User: Which surface of the Eubacteriales phosphocarrier protein HPr does this antibody Fv cover?

Target: MKEFTYQIREQNGIHARPAAQLVKEAQKFSSDLTVEKDGRSANLKKLFALMALNVRCGDKVVLSVSGPDEQNAMQSLKTFFQEYL

Starting design: VH: EVQLVQSGAEVKKPGASVKVSCKASGYTFTDYFMYWVRQAPGQGLEWIGEILPVIGYTNFNEKFKSRATLTVDTSTSTAYLELSSLRSEDTAVYYCARDDGDDYWGQGTLVTVSS VL: DIQMTQSPSSLSASVGDRVTITCKASQNVYLYLAWFQQKPGKAPKGLIYSASSLQSGVPSRFSGSGSGTDFTLTISSLQPEDFATYYCQQDFYLPWTFGQGTKVEIK

Predicted starting complex, target first:
């Protein structure tokens, strides 16, 4: 299991465009991928669950990855957040 | 079992439009991106664009954006690529594919553009 | 657009050979690199995602490595069914782009 904490810099938060691309990236991996905000979690492979978290600019989120490809999955998610969020 | 079944070959004249269908089965159609790739005879692969059916979200290669339309019909689990203002260089096999780490591809649809 | 350059463009090899194909990206694409196999008259088939992760059902003789701009696909012991054309693709920067392909032929 891998964890990564990140503070969102994107002005509009995780809005529909980056949310769709993040879900696409998450769906590549066989690992379980979740994002947590304020004690609520969402499966990163499900668009509506992710959007329901209403992640905004300045929010801190925790990414959790567990599974056979967790190393690559975490690195890919870190890159996505750092470059686009 | 995931399957993507495409519509049959098309012959078109320059300036016409073509609409290729891709019927999906064996998975939750609305949850995954469907993307479109083409391959001209003897050539490599070229990405056209993608759609996420649950919200109709699309991205396009700018080369095709003015002429390509991606749509879905969620009631039939079918994706569509429409390409307008066809030219001879649009002659290619057009593929649909699901993009989720376990790639599944349609069988391809040959579109021939000739006068 | 990110240009993906494969080397070599073609190669001849015998069954049992170790085959190495390289893919260079014109810009850093991190781990956002996939490898595909295509046989004549067939649709492409995904082999590797995220630079080094093996697609389900792909034999373990296939492996991927690299990050950033330099990537390698290796077939440790070539089998008769491996004679095909191989493509890399990046999907970090739009538009998603493919390499020009590497044809692996029987010697």
């Amino acid at each position: 299991m891998k964890e990564f904490t990140y503070q969102i810099r994107e002005q509009n938060g995780i809005h529909a465009r980056p949310a769709a691309q993040l879900v696409k990236e998450a769906q590549k991996f066989s690992s379980d991928l979740t994002v947590e905000k304020d004690g609520r979690s969402a499966n990163l492979k499900k668009l509506f669950a992710l959007m329901a978290l209403n992640v905004r600019c300045g929010d801190k989120v925790v990414l959790s990855v567990s599974g056979p490809d967790e190393q690559n999955a975490m690195q890919s998610l870190k890159t996505f957040f750092q470059e686009y969020l | 079992e995931v399957q993507l079944v495409q519509s049959g070959a098309e012959v078109k004249k320059p300036g016409a439009s073509v609409k290729v269908s891709c019927k999906a089965s064996g998975y939750t159609f609305t949850d995954y991106f469907m993307y479109w790739v083409r391959q001209a005879p003897g050539q490599g692969l070229e990405w056209i664009g993608e759609i996420l059916p649950v919200i109709g979200y699309t991205n396009f290669n700018e080369k095709f954006k003015s002429r390509a339309t991606l749509t879905v019909d969620t009631s039939t689990s079918t994706a569509y690529l429409e390409l307008s203002s066809l030219r001879s260089e649009d002659t290619a096999v057009y593929y649909c594919a699901r993009d989720d780490g376990d790639d599944y591809w349609g069988q391809g649809t040959l579109v021939t553009v000739s006068s | 657009d990110i240009q993906m350059t494969q080397s070599p463009s073609s190669l001849s090899a015998s069954v049992g050979d170790r085959v190495t194909i390289t893919c260079k990206a014109s810009q850093n694409v991190y781990l956002y690199l996939a490898w595909f196999q295509q046989k004549p008259g067939k649709a492409p088939k995904g082999l590797i995602y995220s630079a080094s992760s093996l697609q389900s059902g792909v034999p373990s003789r296939f492996s991927g490595s690299g990050s950033g701009t330099d990537f390698t696909l290796t077939i440790s012991s070539l089998q008769p069914e491996d004679f095909a054309t191989y493509y890399c693709q990046q999907d970090f920067y739009l538009p998603w782009t493919f390499g020009q392909g590497t044809k692996v032929e029987i010697k």

Reply: It covers a mostly helical face. The heavy chain meets the stretch from R17 to Q27 and a patch at K46, L47 and F48, while the light chain meets E25, K28, F29 and the stretch from D69 to Y84. Binder residues carry H: or L:, target residues have no prefix, and numbering is sequential along each chain. All structures and outcomes here are predictions, untested by experiment.

Each variant is built on and compared with the reference, the best design so far. Its replacements are kept only if it becomes the new reference.

User: What does H:Y32->W/L:Y49->D do?

Reply: H:Y32 rests against Q27, while L:Y49 lies on K28 and F29 and hydrogen-bonds to D69. Computed binding goes down sharply, and no reliable pose emerges. Aspartate may both sacrifice the ring's packing and repel D69.

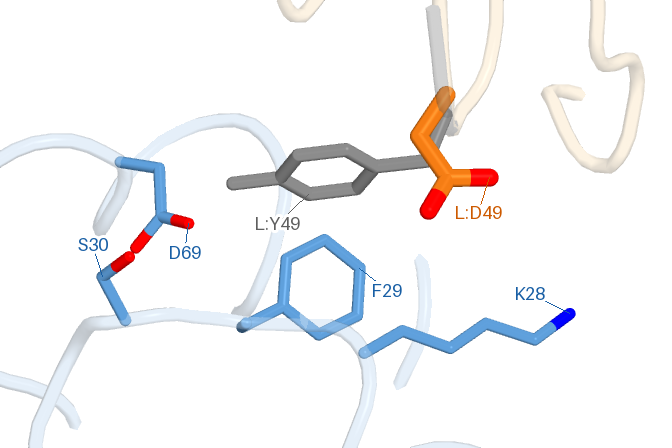
L:Y49->D near K28, F29 and D69, with the old side chain gray, the new one orange and target residues blue. These views use one predicted model apiece and draw its polar contacts as dashes; the discussion ignores those that don't recur across predictions.

User: And H:G101->P/L:Y93->R/L:W96->V?

Reply: The originals only graze the target: H:G101 at Q27 and K28, L:Y93 at Y84, and L:W96 at Q21 and K24. The predicted effect is positive, making this the reference. Proline packs against K28 and F29, arginine forms a salt bridge with E83, and valine makes no lasting contact. Either new interaction could explain the gain.

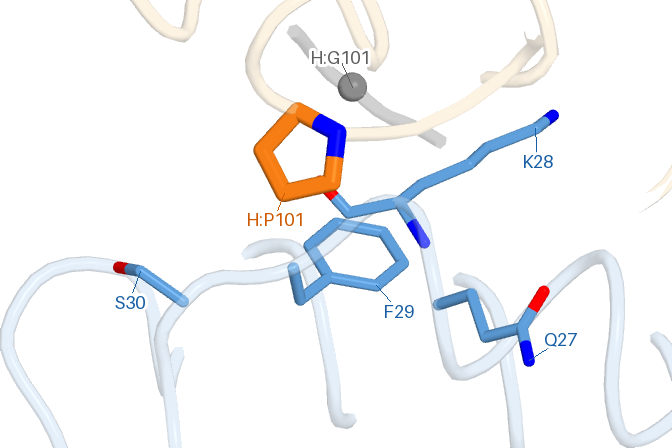
H:G101->P beside Q27, K28 and F29.

User: What about H:Y57->F/L:R93->Y?

Reply: H:Y57 leans on R17 and A20, and L:R93 pairs with E83. The modelled interaction gets weaker. Phenylalanine keeps the packing, but the restored tyrosine only brushes Y84, suggesting that the salt bridge matters.

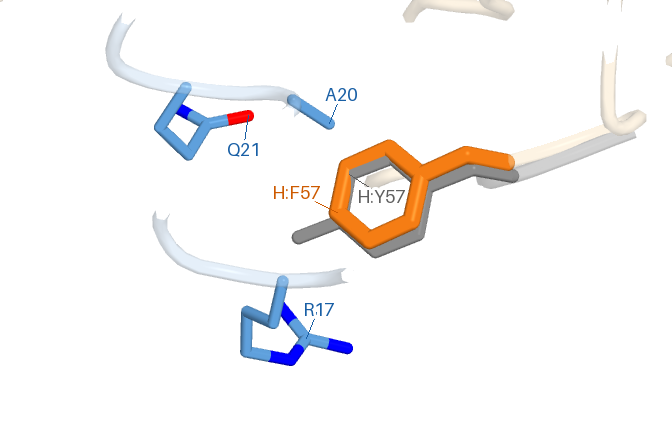
H:Y57->F beside R17, A20 and Q21.

User: How does H:Y32->R/L:Y32->N/L:S50->T fare?

Reply: H:Y32 touches Q27. L:Y32 lies across E25, S76 and T79, bonding to the S76 backbone, and L:S50 touches F29 and hydrogen-bonds to N72 and S76. The combination is predicted to be very harmful. Arginine still meets Q27, but asparagine trades the ring's contacts for a bond to K28, and threonine retains only F29. The light-chain losses probably dominate.

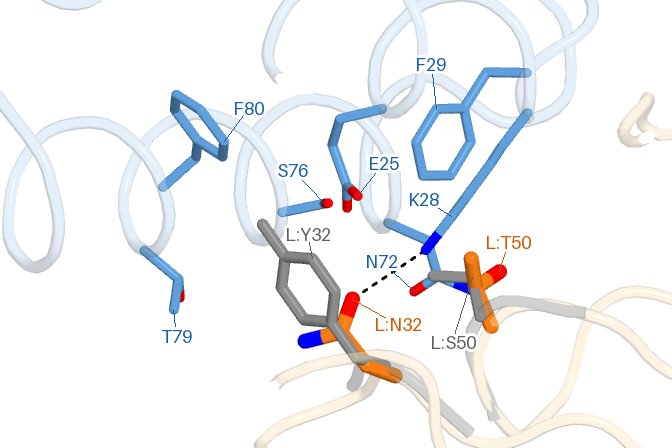
L:Y32->N/L:S50->T among K28, F29, N72 and S76.

User: And H:Y32->A/H:D99->E?

Reply: H:Y32 covers Q27, whereas H:D99 has no stable partner in this reference. Computed binding goes down. Alanine hardly reaches Q27, and glutamate only skims Q27 and K28, so lost aromatic packing is a plausible cause.

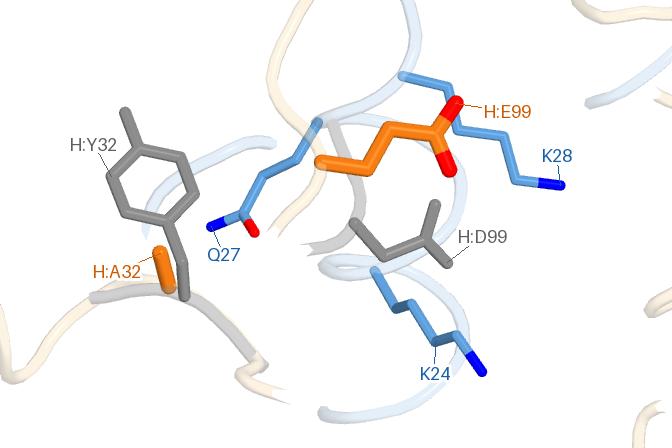
H:Y32->A/H:D99->E near K24, Q27 and K28.

User: What happens with L:S52->H/L:F92->H?

Reply: L:S52 hydrogen-bonds to N72. L:F92 sits against T79, E83 and Y84, its backbone bonding to Y84. The predicted effect is strongly negative. L:H52 loses the N72 bond, and L:H92 keeps only the Y84 packing. The smaller, more polar ring seems a poor substitute for phenylalanine.

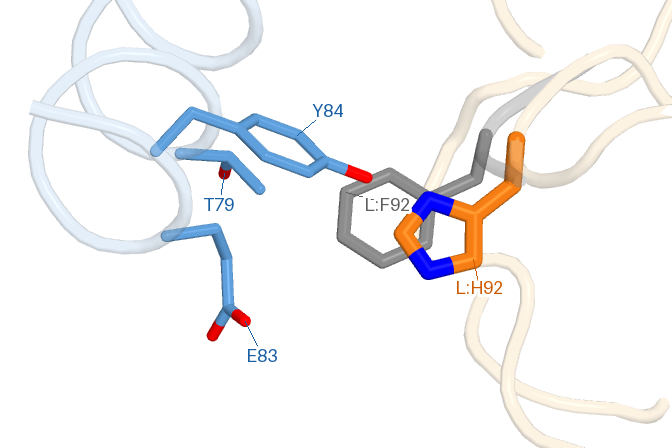
L:F92->H beside T79, E83 and Y84.

User: And with H:Y32->R/H:E50->D?

Reply: H:Y32 meets Q27, and H:E50 bonds to Q21 while packing and pairing with K24. This is predicted to diminish binding. The Q27 contact and salt bridge survive, but aspartate loses the K24 packing, and H:N59 takes over Q21. Shorter reach may be responsible, though arginine could contribute.

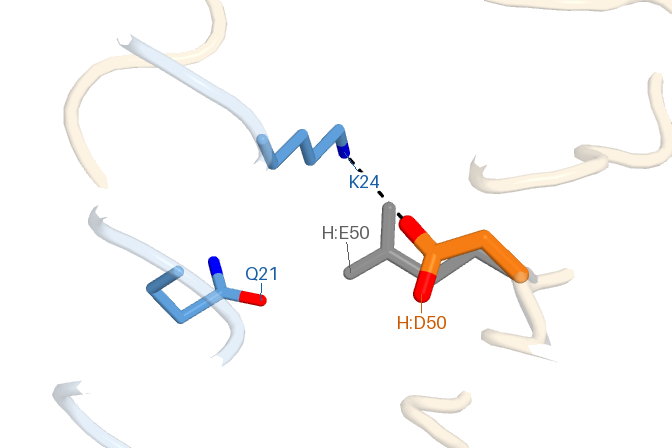
H:E50->D beside Q21 and K24.

User: What about L:Y30->G/L:S53->D?

Reply: L:Y30 lies on T79 and E83, hydrogen-bonding to the latter, and L:S53 bonds to N72. The modelled interaction gets much weaker. Glycine gives up the ring's contacts, while aspartate holds N72 but brings negative charge close to D69. Both are plausible costs.

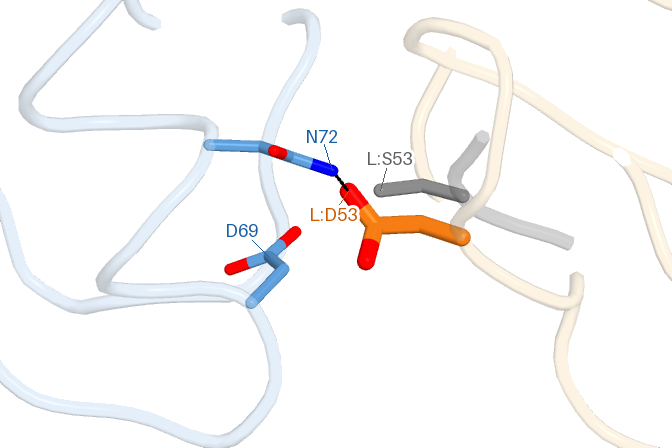
L:S53->D beside D69 and N72.

User: What does H:D31->Y/L:Y32->T/L:S52->A do?

Reply: H:D31 forms a salt bridge with K46 and a backbone bond to Q27, L:Y32 spans E25, S76 and T79, and L:S52 bonds to N72. Computed binding goes down steeply. The complex has no dependable pose, perhaps because both chains lose anchors together.

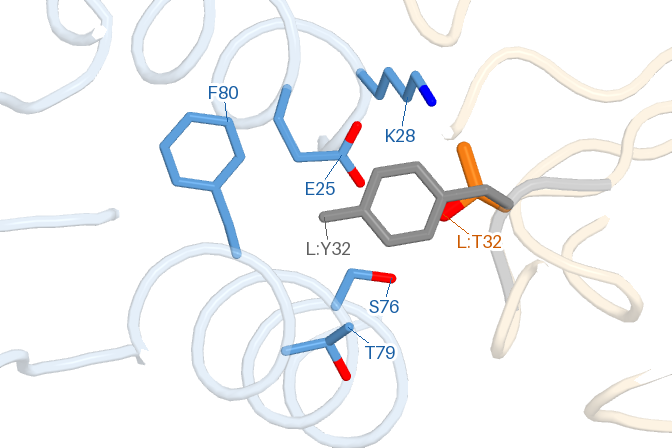
L:Y32->T laid onto the reference pose, near E25, S76 and T79.

User: And H:D100->H/L:Y49->E/L:F92->H?

Reply: H:D100 grazes Q27 and K28, L:Y49 engages K28, F29 and D69, and L:F92 covers T79, E83 and Y84. This set is predicted to be very harmful. H:H100 settles against Q27 and K28, but L:E49 disengages and L:H92 retains only Y84. The lost aromatic contacts likely outweigh the gain.

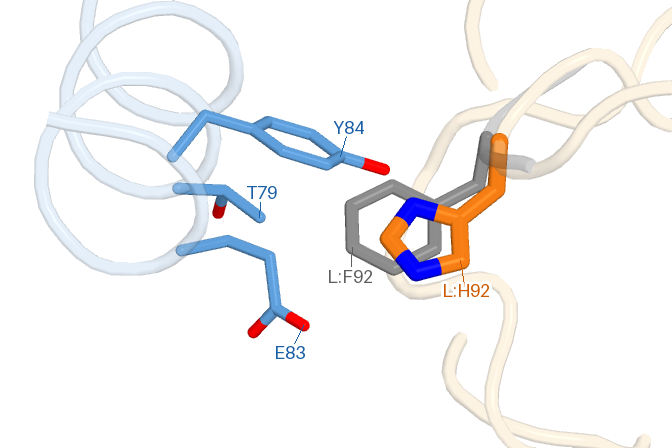
L:F92->H near T79, E83 and Y84.

User: How about H:Y57->Q/L:S50->Y?

Reply: H:Y57 rests on R17 and A20, and L:S50 sits among F29, N72 and S76. The pair is predicted to diminish binding greatly. Glutamine makes only glancing contact, while the new tyrosine reaches F29, N72, Q75 and S76. Neighboring L:L31 and L:Y32 lose some packing, which suggests crowding.

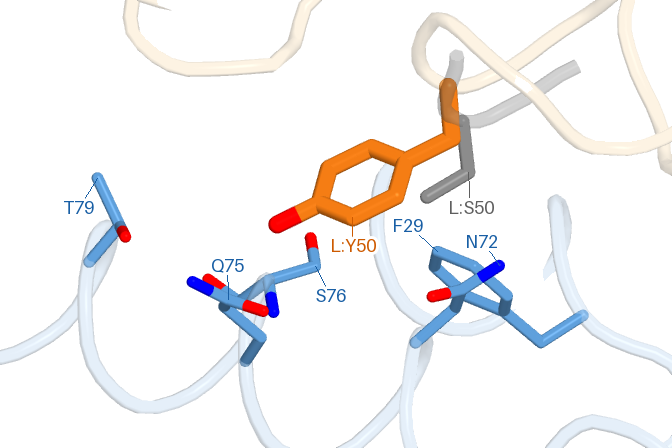
L:S50->Y among F29, N72, Q75 and S76.

User: And L:S50->V/L:S53->N?

Reply: Both serines hydrogen-bond to N72, and L:S50 also meets F29 and S76. Computed binding goes far down. Valine presses against F29 and N72 without hydrogen bonds, and asparagine only skims D69 and N72. Branching at L:50 may unsettle this loop's fit.

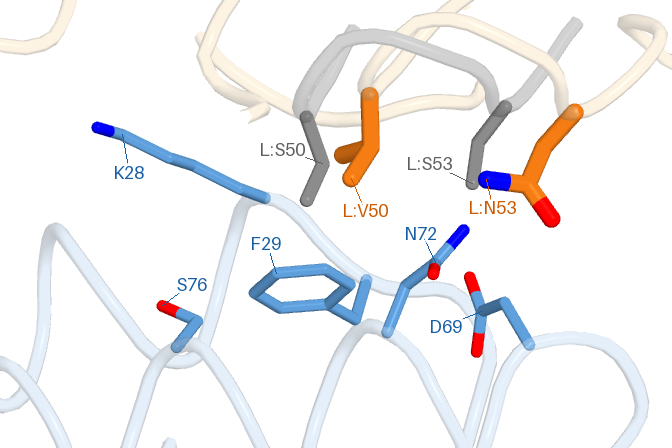
L:S50->V/L:S53->N near F29, D69 and N72.

User: What comes of H:D31->Q/H:F33->D/L:Y49->D?

Reply: H:D31 holds Q27 and K46, H:F33 covers A20 and K24, and L:Y49 meets K28, F29 and D69. The predicted effect is strongly negative, with no trustworthy pose. Removing a salt bridge along with these rings probably strips away too much interface.

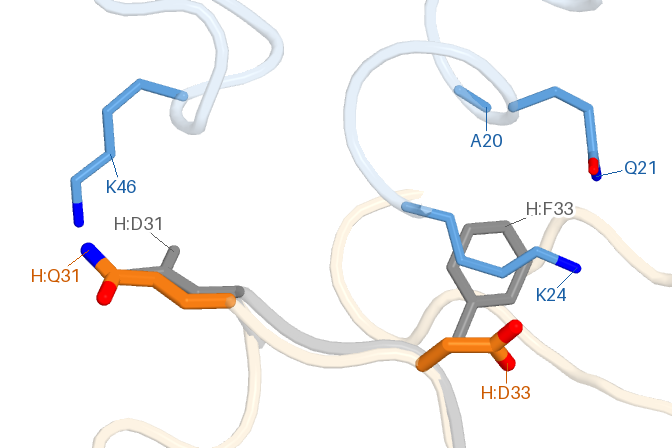
H:D31->Q/H:F33->D laid onto the reference pose, near A20, K24 and K46.

User: And H:D31->Y/L:S50->H?

Reply: H:D31 engages Q27 and K46, and L:S50 contacts F29, N72 and S76. The modelled interaction gets far weaker. The placement is too uncertain to read contacts from, though lost charge pairing and added bulk are possible causes.

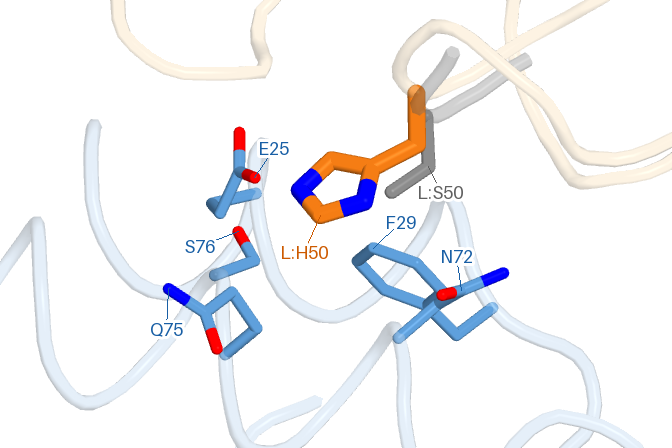
L:S50->H near F29, N72 and S76.

User: What about L:S53->N/L:L94->Y?

Reply: L:S53 bonds to N72, and L:L94 has no consistent contact. This variant is predicted to boost binding and becomes the reference. Asparagine both bonds to and packs against N72, and tyrosine hydrogen-bonds to K24, although H:E50 releases Q21. Either replacement may help, and the earlier loss with L:S53->N now looks more attributable to L:S50->V.

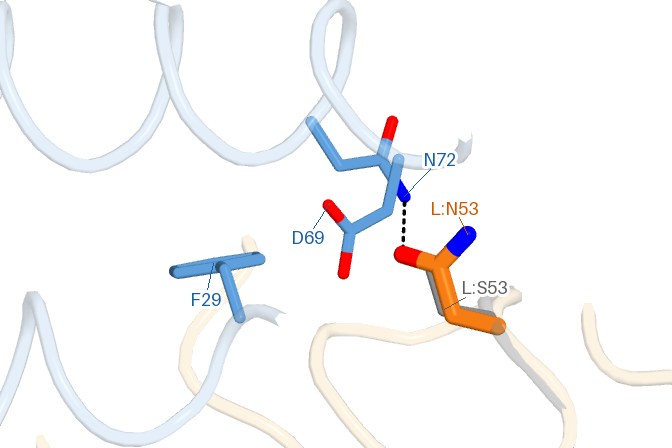
L:S53->N beside F29, D69 and N72.

User: How does H:D99->W/L:S50->I/L:S52->Q fare?

Reply: H:D99 brushes K24, both serines bond to N72, and L:S50 also touches F29. Computed binding goes down markedly. Tryptophan finds no stable partner, isoleucine lies against F29 and N72, and glutamine scarcely meets N72. The larger light-chain residues appear to disrupt hydrogen bonding there.

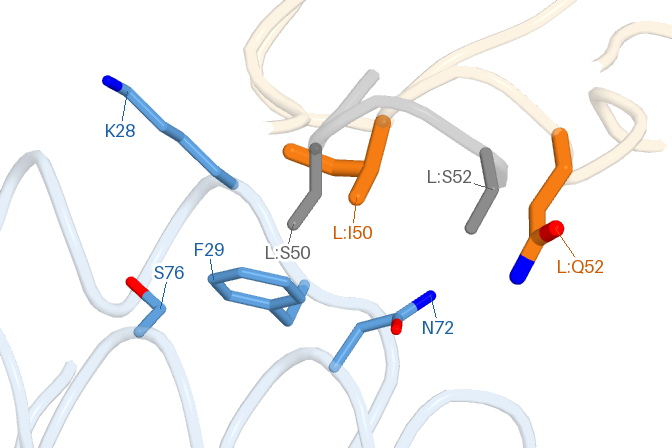
L:S50->I/L:S52->Q near F29, N72 and S76.

User: And H:P101->Y/L:Y32->N?

Reply: In this reference H:P101 lightly touches Q27, K28 and F29, while L:Y32 spans E25, S76 and T79. The predicted effect is negative. The new tyrosine lies along K28, F29 and S30 and adds a backbone bond to K28, but asparagine bonds only to K28. Losing the light-chain ring probably costs more than the new one supplies.

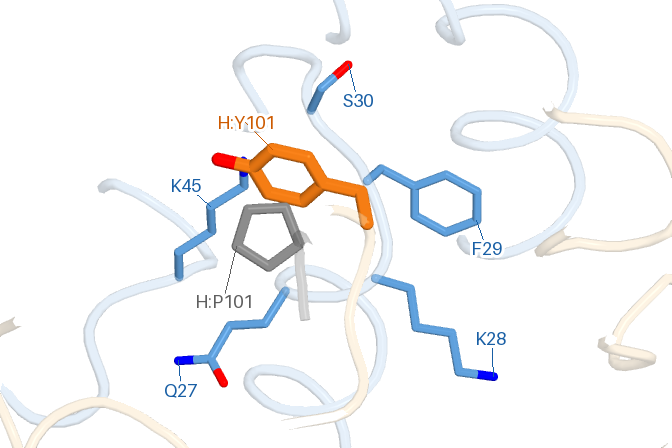
H:P101->Y beside K28, F29 and S30.

User: What does H:D99->L/H:D100->G do?

Reply: H:D99 grazes K24, and H:D100 grazes Q27 and K28. Computed binding goes up, so this becomes the reference. Neither new residue makes firm contact, though H:Y35 now rests against K24. Direct contacts explain little here; shedding poorly paired charges may lower the cost of displacing water.

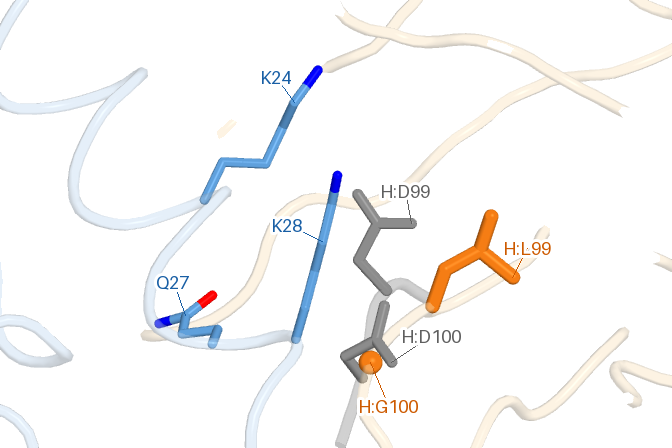
H:D99->L/H:D100->G near K24, Q27 and K28.

User: Which design is best overall, and what does this target want?

Reply: The best carries H:D99->L/H:D100->G/H:G101->P/L:S53->N/L:Y93->R/L:L94->Y/L:W96->V. Its modelled interaction is much stronger than at the start, with a confidently predicted interface.

Final design: VH: EVQLVQSGAEVKKPGASVKVSCKASGYTFTDYFMYWVRQAPGQGLEWIGEILPVIGYTNFNEKFKSRATLTVDTSTSTAYLELSSLRSEDTAVYYCARLGPDDYWGQGTLVTVSS VL: DIQMTQSPSSLSASVGDRVTITCKASQNVYLYLAWFQQKPGKAPKGLIYSASNLQSGVPSRFSGSGSGTDFTLTISSLQPEDFATYYCQQDFRYPVTFGQGTKVEIK

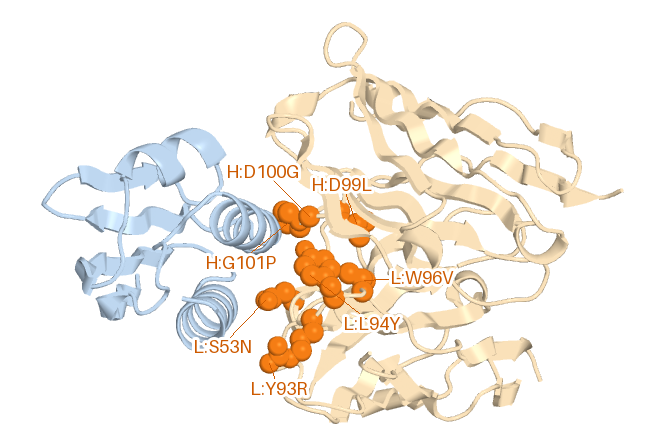
The final complex, with the target pale blue, the binder pale orange and changed side chains as orange spheres.

The predictions favor aromatic rings spread over the helices: L:Y30, L:Y32 and L:F92 around T79, L:Y49 on K28 and F29, H:Y32 on Q27, and H:F33 and H:Y57 around A20. Aliphatic H:V54 and H:I55 cover the hydrophobic patch at L47 and F48.

They also favor matched charges, with H:D31 at K46, H:E50 at K24, L:D91 at K28 and L:R93 at E83. N72 suits compact hydrogen-bonding partners, namely serines at L:50 and L:52 and asparagine at L:53. A tyrosine at L:94 reaches K24, and an uncharged stretch from H:99 to H:101 sets proline against F29.

They disfavor enlarging L:S50 or L:S52, placing acids near D69, and removing well-packed rings. Because every variant combines replacements, each single-position preference remains an inference.